The target is the type IV secretion protein Rhs from Enterobacteriaceae.

Target sequence: MTMHREPGGERYYYTWAWFEGPDDAAWRVTGHHTDSGEQYRLDWNLAERSLCVTDSLGRTRCHWWDAQGLVTAYRDEAGQMTTFPLER

Starting minibinder: QDDRKPRKLIATLPEPGEDDDDFFALFIELENDDSARIFARVGDDPEEIPDATPSVSDDGDTLTITFTFGGSDYTMTVTFDDDNPDKATSVLTR

Predicted starting complex, target first:
């Protein structure tokens, strides 16, 4: 349920950049903010196949993926790593 | 049809709230501006959003995609920068 009473609802704003990496070329989000004031910065490292998202409090969460684009690992803001099973 | 960069857009959008496992991720892929595939998650059980409807402006600078997710109708409007061909912005509204 939204907290907005206006037509159109809550708005989510994104900045994008074009990235050419070893596996693909695509537009990727580099920044995100909302009308409620949340802000995120997205740092892509395509050579390492990673994305780290940092919020306005400086908390960082990271994702890694394989050459097929499937996420294989996640690191939360506390540094806890989770790995995901891969399809054989 | 112009010779623009392919409209393949990859977003990872954390959803705010007390429960961070509500991670909202958006993969958008258009081949010829006629169809879009949108997936709601990154690297877990991704769920394709079935009724994504893309529309590209006559000058190619604006991509509008409508879709339904979680019982809400969304519109994303992507504006590709005329002055910097490697930059774009977008707004997603409910």

All structures and binding outcomes here are computed predictions, not measurements.

Problem: What follows from changing the binder's alanine 11 to leucine and glutamate 15 to histidine?

Solution: This mutant is predicted to bind better and becomes the baseline. In strand 1, Leu11 keeps alanine's contact with target Trp16 and also reaches target Tyr14. Loop residue His15 adds packing and a hydrogen bond to target Tyr40. Either mutation could be responsible.

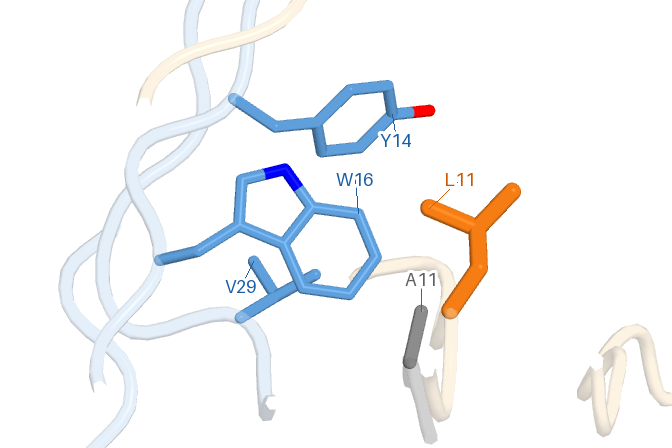
Alanine 11 (gray) to leucine (orange), with target Tyr14, Trp16 and Val29 (blue). Dashes in these pictures mark polar contacts in a single prediction; some don't hold up in repeat predictions, and the text doesn't count them.

Problem: How does the binder respond to leucine 11 to asparagine plus lysine 87 to arginine?

Solution: It ranks about the same, so the baseline stays. Asn11 trades target Tyr14 and Trp16 for target Val29, while position 87 in strand 8 remains peripheral. Leucine's packing thus appears replaceable.

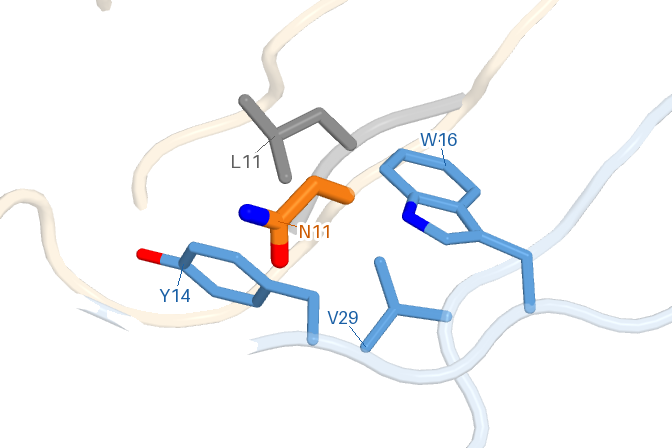
Leucine 11 to asparagine, with target Tyr14, Trp16 and Val29.

Problem: What about proline 14 to leucine with alanine 88 to phenylalanine?

Solution: The predicted effect is strongly negative. Leu14 loses the loop proline's contacts with target His32 and Tyr40. In strand 8, Phe88 meets target Trp16 and Trp27 as alanine does, but binder Leu9 and Met76 each lose a tryptophan contact, possibly through crowding.

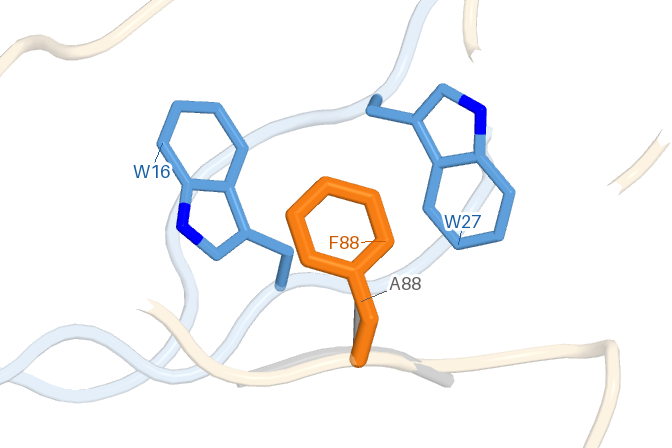
Alanine 88 to phenylalanine, with target Trp16 and Trp27.

Problem: How do leucine 9 to arginine and arginine 41 to glutamate, in strands 1 and 3, fare?

Solution: The mutant ranks lower. Leu9's packing against target Trp16 and Trp27 disappears and the binder shifts, suggesting that a charge suits this aromatic patch poorly. Position 41 loses only a glancing contact with target Gly69.

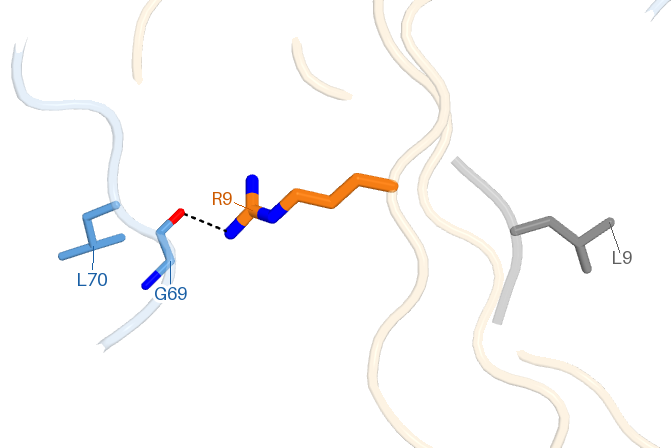
Leucine 9 to arginine near target Gly69 and Leu70, with the old binder overlaid on the new pose.

Problem: What comes of lysine 8 to arginine, aspartate 86 to tyrosine and serine 90 to asparagine?

Solution: Predicted binding is much worse. Strand residues 8 and 90 and loop residue 86 all keep their backbone hydrogen bonds, and Arg8 preserves the salt bridge to target Asp24. Binder Pro6 leaves target Trp18, but the contacts hardly explain so large a drop.

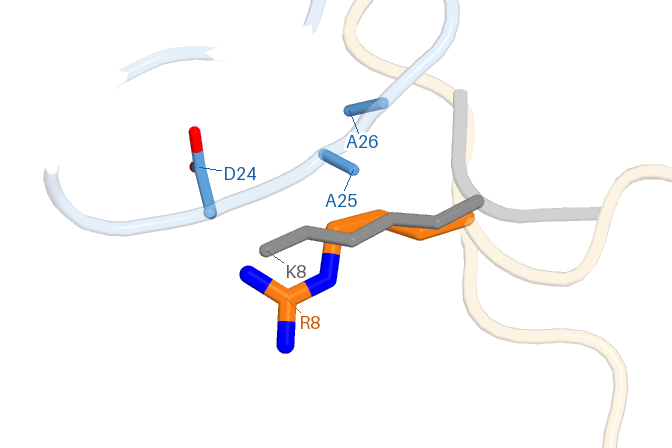
Lysine 8 to arginine, with target Asp24, Ala25 and Ala26.

Problem: Where do glutamate 18 to asparagine, phenylalanine 80 to leucine and lysine 87 to arginine leave the design?

Solution: It ranks lower. Leu80 in strand 7 still meets target Trp27, though perhaps less fully than an aromatic ring. Loop position 18 stays out of contact and Arg87 gains target Ala17, while binder Pro6 and Ala88 lose packing against target Trp18 and Trp16, respectively.

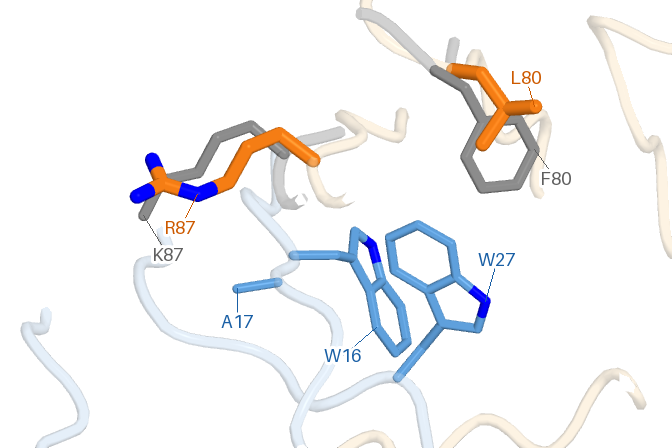
Lysine 87 to arginine and phenylalanine 80 to leucine, with target Trp16, Ala17 and Trp27.

Problem: What is the effect of isoleucine 10 to proline, proline 14 to valine and aspartate 86 to glutamate?

Solution: The predicted effect is negative. Pro10 loses packing against target Arg28 and the backbone bond to target Trp27, plausibly because proline lacks the amide hydrogen used in strand pairing. Val14 leaves target Tyr40 and only grazes target His32. The binder shifts, though Glu86 retains aspartate's contacts.

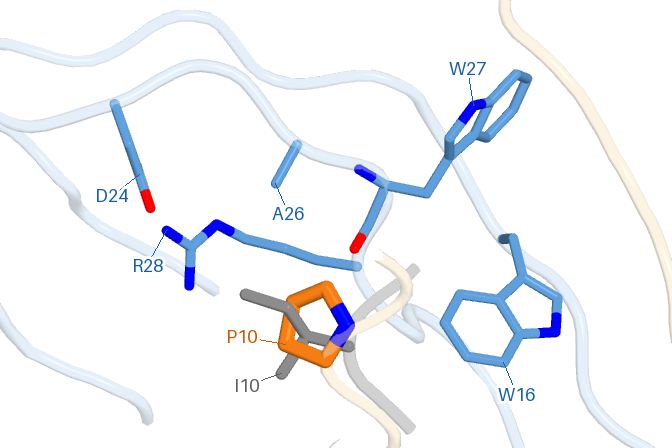
Isoleucine 10 to proline, with target Ala26, Trp27 and Arg28.

Problem: What happens with two loop mutations, threonine 12 to leucine and proline 85 to methionine?

Solution: The mutant is predicted to bind worse. Leu12 settles against target Trp44 and Leu51, replacing threonine's faint contacts, and position 85 still just brushes target Trp27. The contacts leave the decline unexplained.

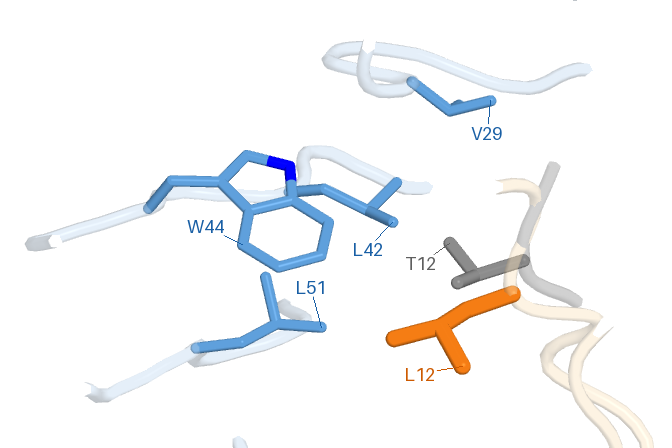
Threonine 12 to leucine, with target Val29, Leu42, Trp44 and Leu51.

Problem: How about histidine 15 to leucine, aspartate 44 to asparagine and tyrosine 74 to tryptophan?

Solution: This mutant ranks higher, and all three mutations enter the baseline. Two previously idle positions engage: loop residue Asn44 lies against target Leu70 and Val71, hydrogen bonding to the latter's backbone, and Trp74 in strand 7 reaches target Tyr12. A neutral amide and a larger ring may suit these surfaces enough to outweigh losing His15's contacts with target Tyr40.

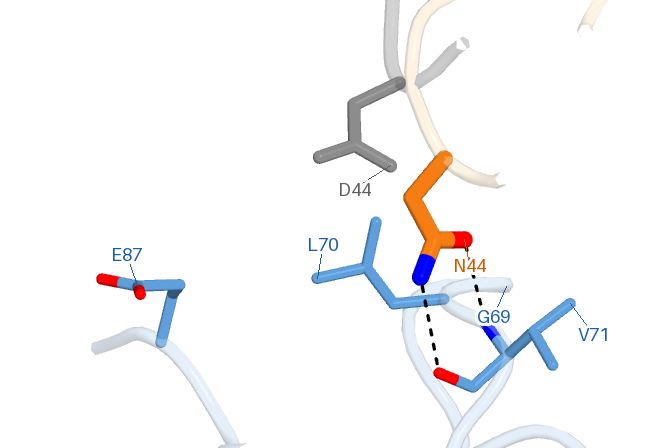
Aspartate 44 to asparagine, with target Gly69, Leu70 and Val71.

Problem: What do proline 16 to valine, asparagine 44 to isoleucine and arginine 94 to threonine, all in loops, do?

Solution: Their predicted effect is negative. Ile44, whose side chain cannot hydrogen bond, exchanges target Leu70 and Val71 for target Phe84. Val16 loses proline's packing against target Tyr12, and position 94 stays marginal.

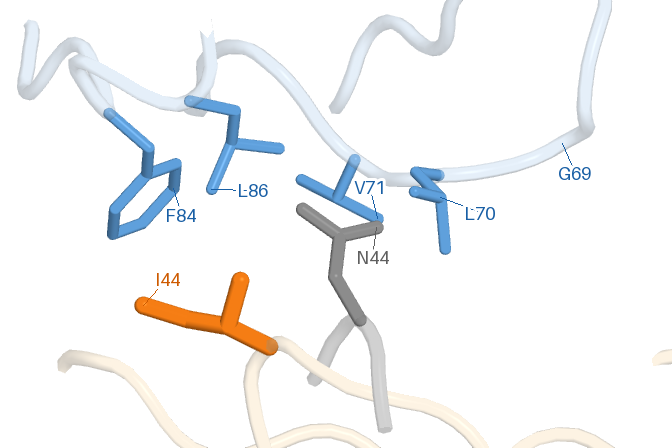
Asparagine 44 to isoleucine, with target Leu70, Val71 and Phe84.

Problem: How does phenylalanine 23 to leucine with aspartate 83 to asparagine compare?

Solution: Predicted binding is essentially unchanged, and the baseline stands. Leu23 covers the same target residues, His63, Val71, Tyr74 and Phe84, so this loop position seems not to need a ring. Loop position 83 remains off the interface.

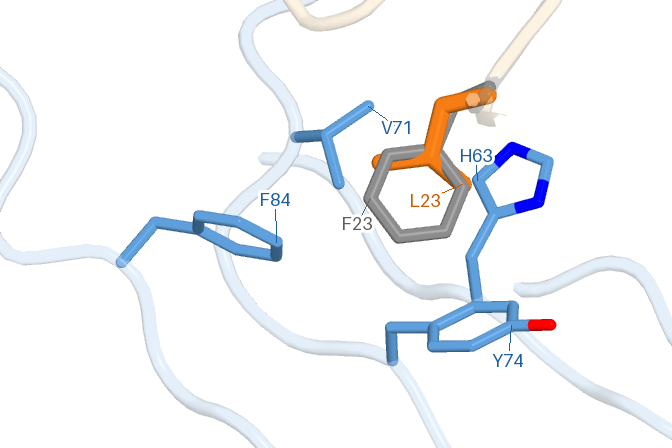
Phenylalanine 23 to leucine, with target His63, Val71, Tyr74 and Phe84.

Problem: What results from lysine 8 to proline, leucine 11 to lysine and proline 16 to isoleucine?

Solution: The design ranks lower. Pro8 loses the backbone bond to target Trp27, and Lys11 gives up target Tyr14, Trp16 and Val29. The binder shifts, with Ile16 meeting target Tyr40 instead of Tyr12. A proline and a charge together probably unsettle strand 1.

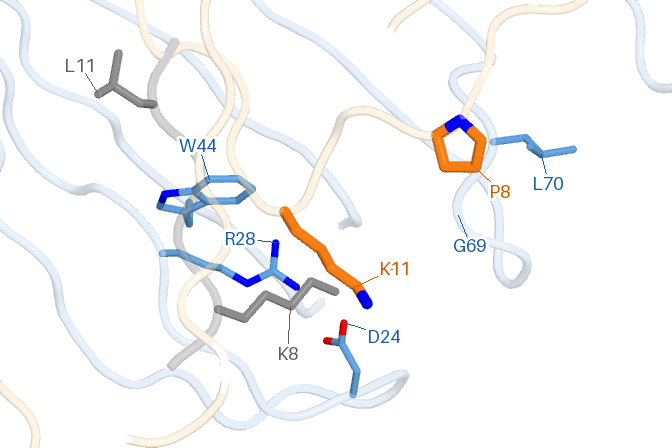
Leucine 11 to lysine and lysine 8 to proline near target Asp24, Arg28, Trp44 and Gly69, with the old binder overlaid on the new pose.

Problem: And leucine 13 to isoleucine, methionine 76 to leucine and alanine 88 to arginine?

Solution: This mutant is predicted to bind far worse. Loop residue 13 swaps target His32, Leu42 and Val53 for target Tyr14, and position 76 in strand 7 loses target Trp16. Arg88 keeps alanine's contacts, but its bulk may explain why binder Lys5 and Phe80 leave target Trp27.

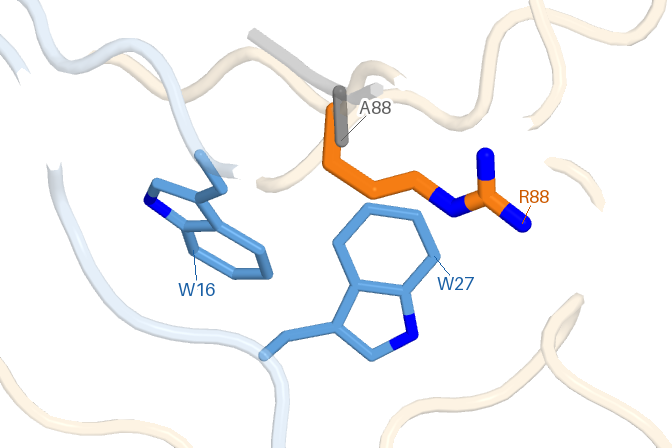
Alanine 88 to arginine, with target Trp16 and Trp27.

Problem: How does proline 6 to lysine fare alongside leucine 92 to phenylalanine?

Solution: The pair ranks far lower. Lys6 loses the loop proline's packing against target Trp18 and its backbone hydrogen bond to target Trp27, perhaps through added flexibility. Phe92 in strand 8 retains target Tyr12 and Tyr14, but may still share the blame.

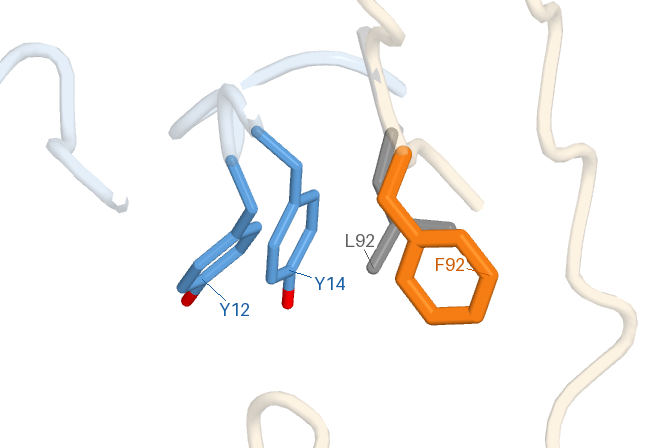
Leucine 92 to phenylalanine, with target Tyr12 and Tyr14.

Problem: What follows from isoleucine 10 to alanine, aspartate 20 to serine and leucine 92 to isoleucine?

Solution: The predicted effect is sharply negative. The small Ala10 no longer covers target Ala26 and Arg28, the neutral loop residue Ser20 forfeits a salt bridge to target Arg61, and Ile92 keeps its backbone bond to target Tyr12 but loses the packing. Each loss could contribute.

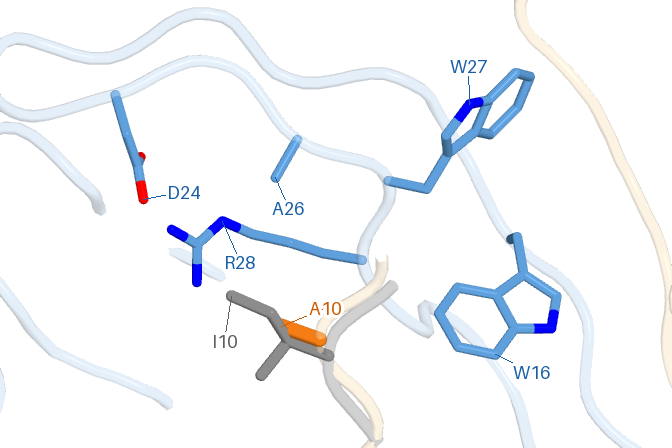
Isoleucine 10 to alanine, with target Ala26, Trp27 and Arg28.

Problem: What about leucine 9 to isoleucine with serine 90 to tryptophan?

Solution: Predicted binding is much worse. The mutant cannot be placed reliably on the target, so its contacts are unknown. In the baseline, Leu9 rests on target Trp16 and Trp27, and Ser90 hydrogen bonds to that same Trp16, where a bulky ring may not fit.

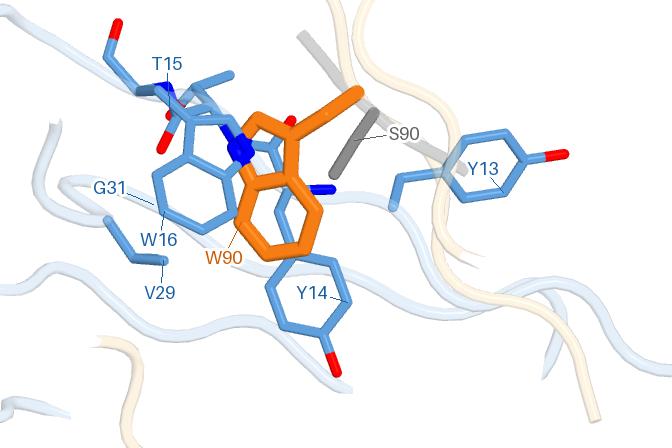
Serine 90 to tryptophan near target Tyr14, Trp16 and Val29, with the mutant overlaid on the baseline pose.

Problem: Where do lysine 5 to arginine, proline 16 to leucine and phenylalanine 23 to leucine leave the binder?

Solution: It ranks lower. All three loop positions disengage: 5 from target Trp18 and Trp27, 16 from target Tyr12, and 23 from the patch around target His63. Since Leu23 is tolerated in an earlier mutant, the other mutations or the combination are likelier causes.

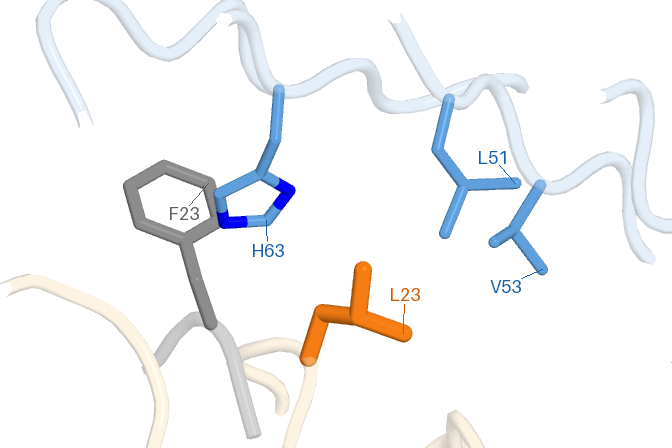
Phenylalanine 23 to leucine near target Leu51, Val53 and His63, with the old binder overlaid on the new pose.

The best design carries alanine 11 to leucine, glutamate 15 to leucine, aspartate 44 to asparagine and tyrosine 74 to tryptophan. It ranks higher than the start, and its interface is predicted with confidence.

Final sequence: QDDRKPRKLILTLPLPGEDDDDFFALFIELENDDSARIFARVGNDPEEIPDATPSVSDDGDTLTITFTFGGSDWTMTVTFDDDNPDKATSVLTR

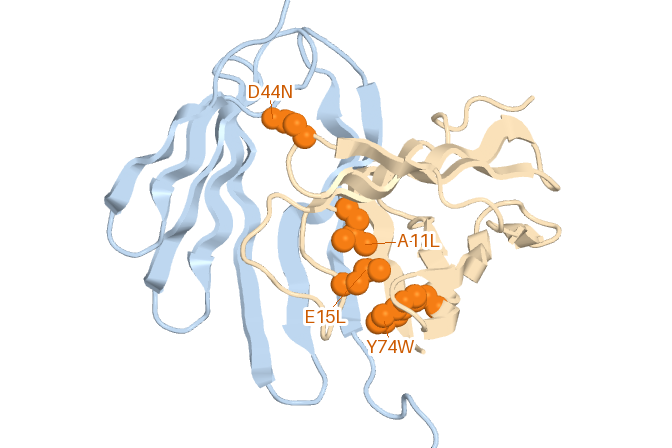
The final complex, with the target pale blue, the binder pale orange and side chains that differ from the start as orange spheres.

The predictions favor a binder that pairs backbones with two target strands: binder positions 8 and 10 with target Trp27 and Val29, and binder positions 86, 88, 90 and 92 with target Trp18, Trp16, Tyr14 and Tyr12. Around these aromatic rings, they favor the binder's nonpolar Pro6, Leu9, Met76, Phe80 and Leu92, with small residues at 88 and 90. Binder position 11 accepts leucine or asparagine.

Elsewhere, the preferred binder has hydrophobic Ile10 and Leu13, prolines at 14 and 16, Trp74, and phenylalanine or leucine at 23. Its acidic Asp20 faces target Arg61, and its Asn44 hydrogen bonds to the backbone of target Val71. The predictions argue against proline at binder positions 8 or 10, positive charge at 9 or 11, and bulk at 88 or 90. Because every mutant combines mutations, these preferences for individual positions remain inferences.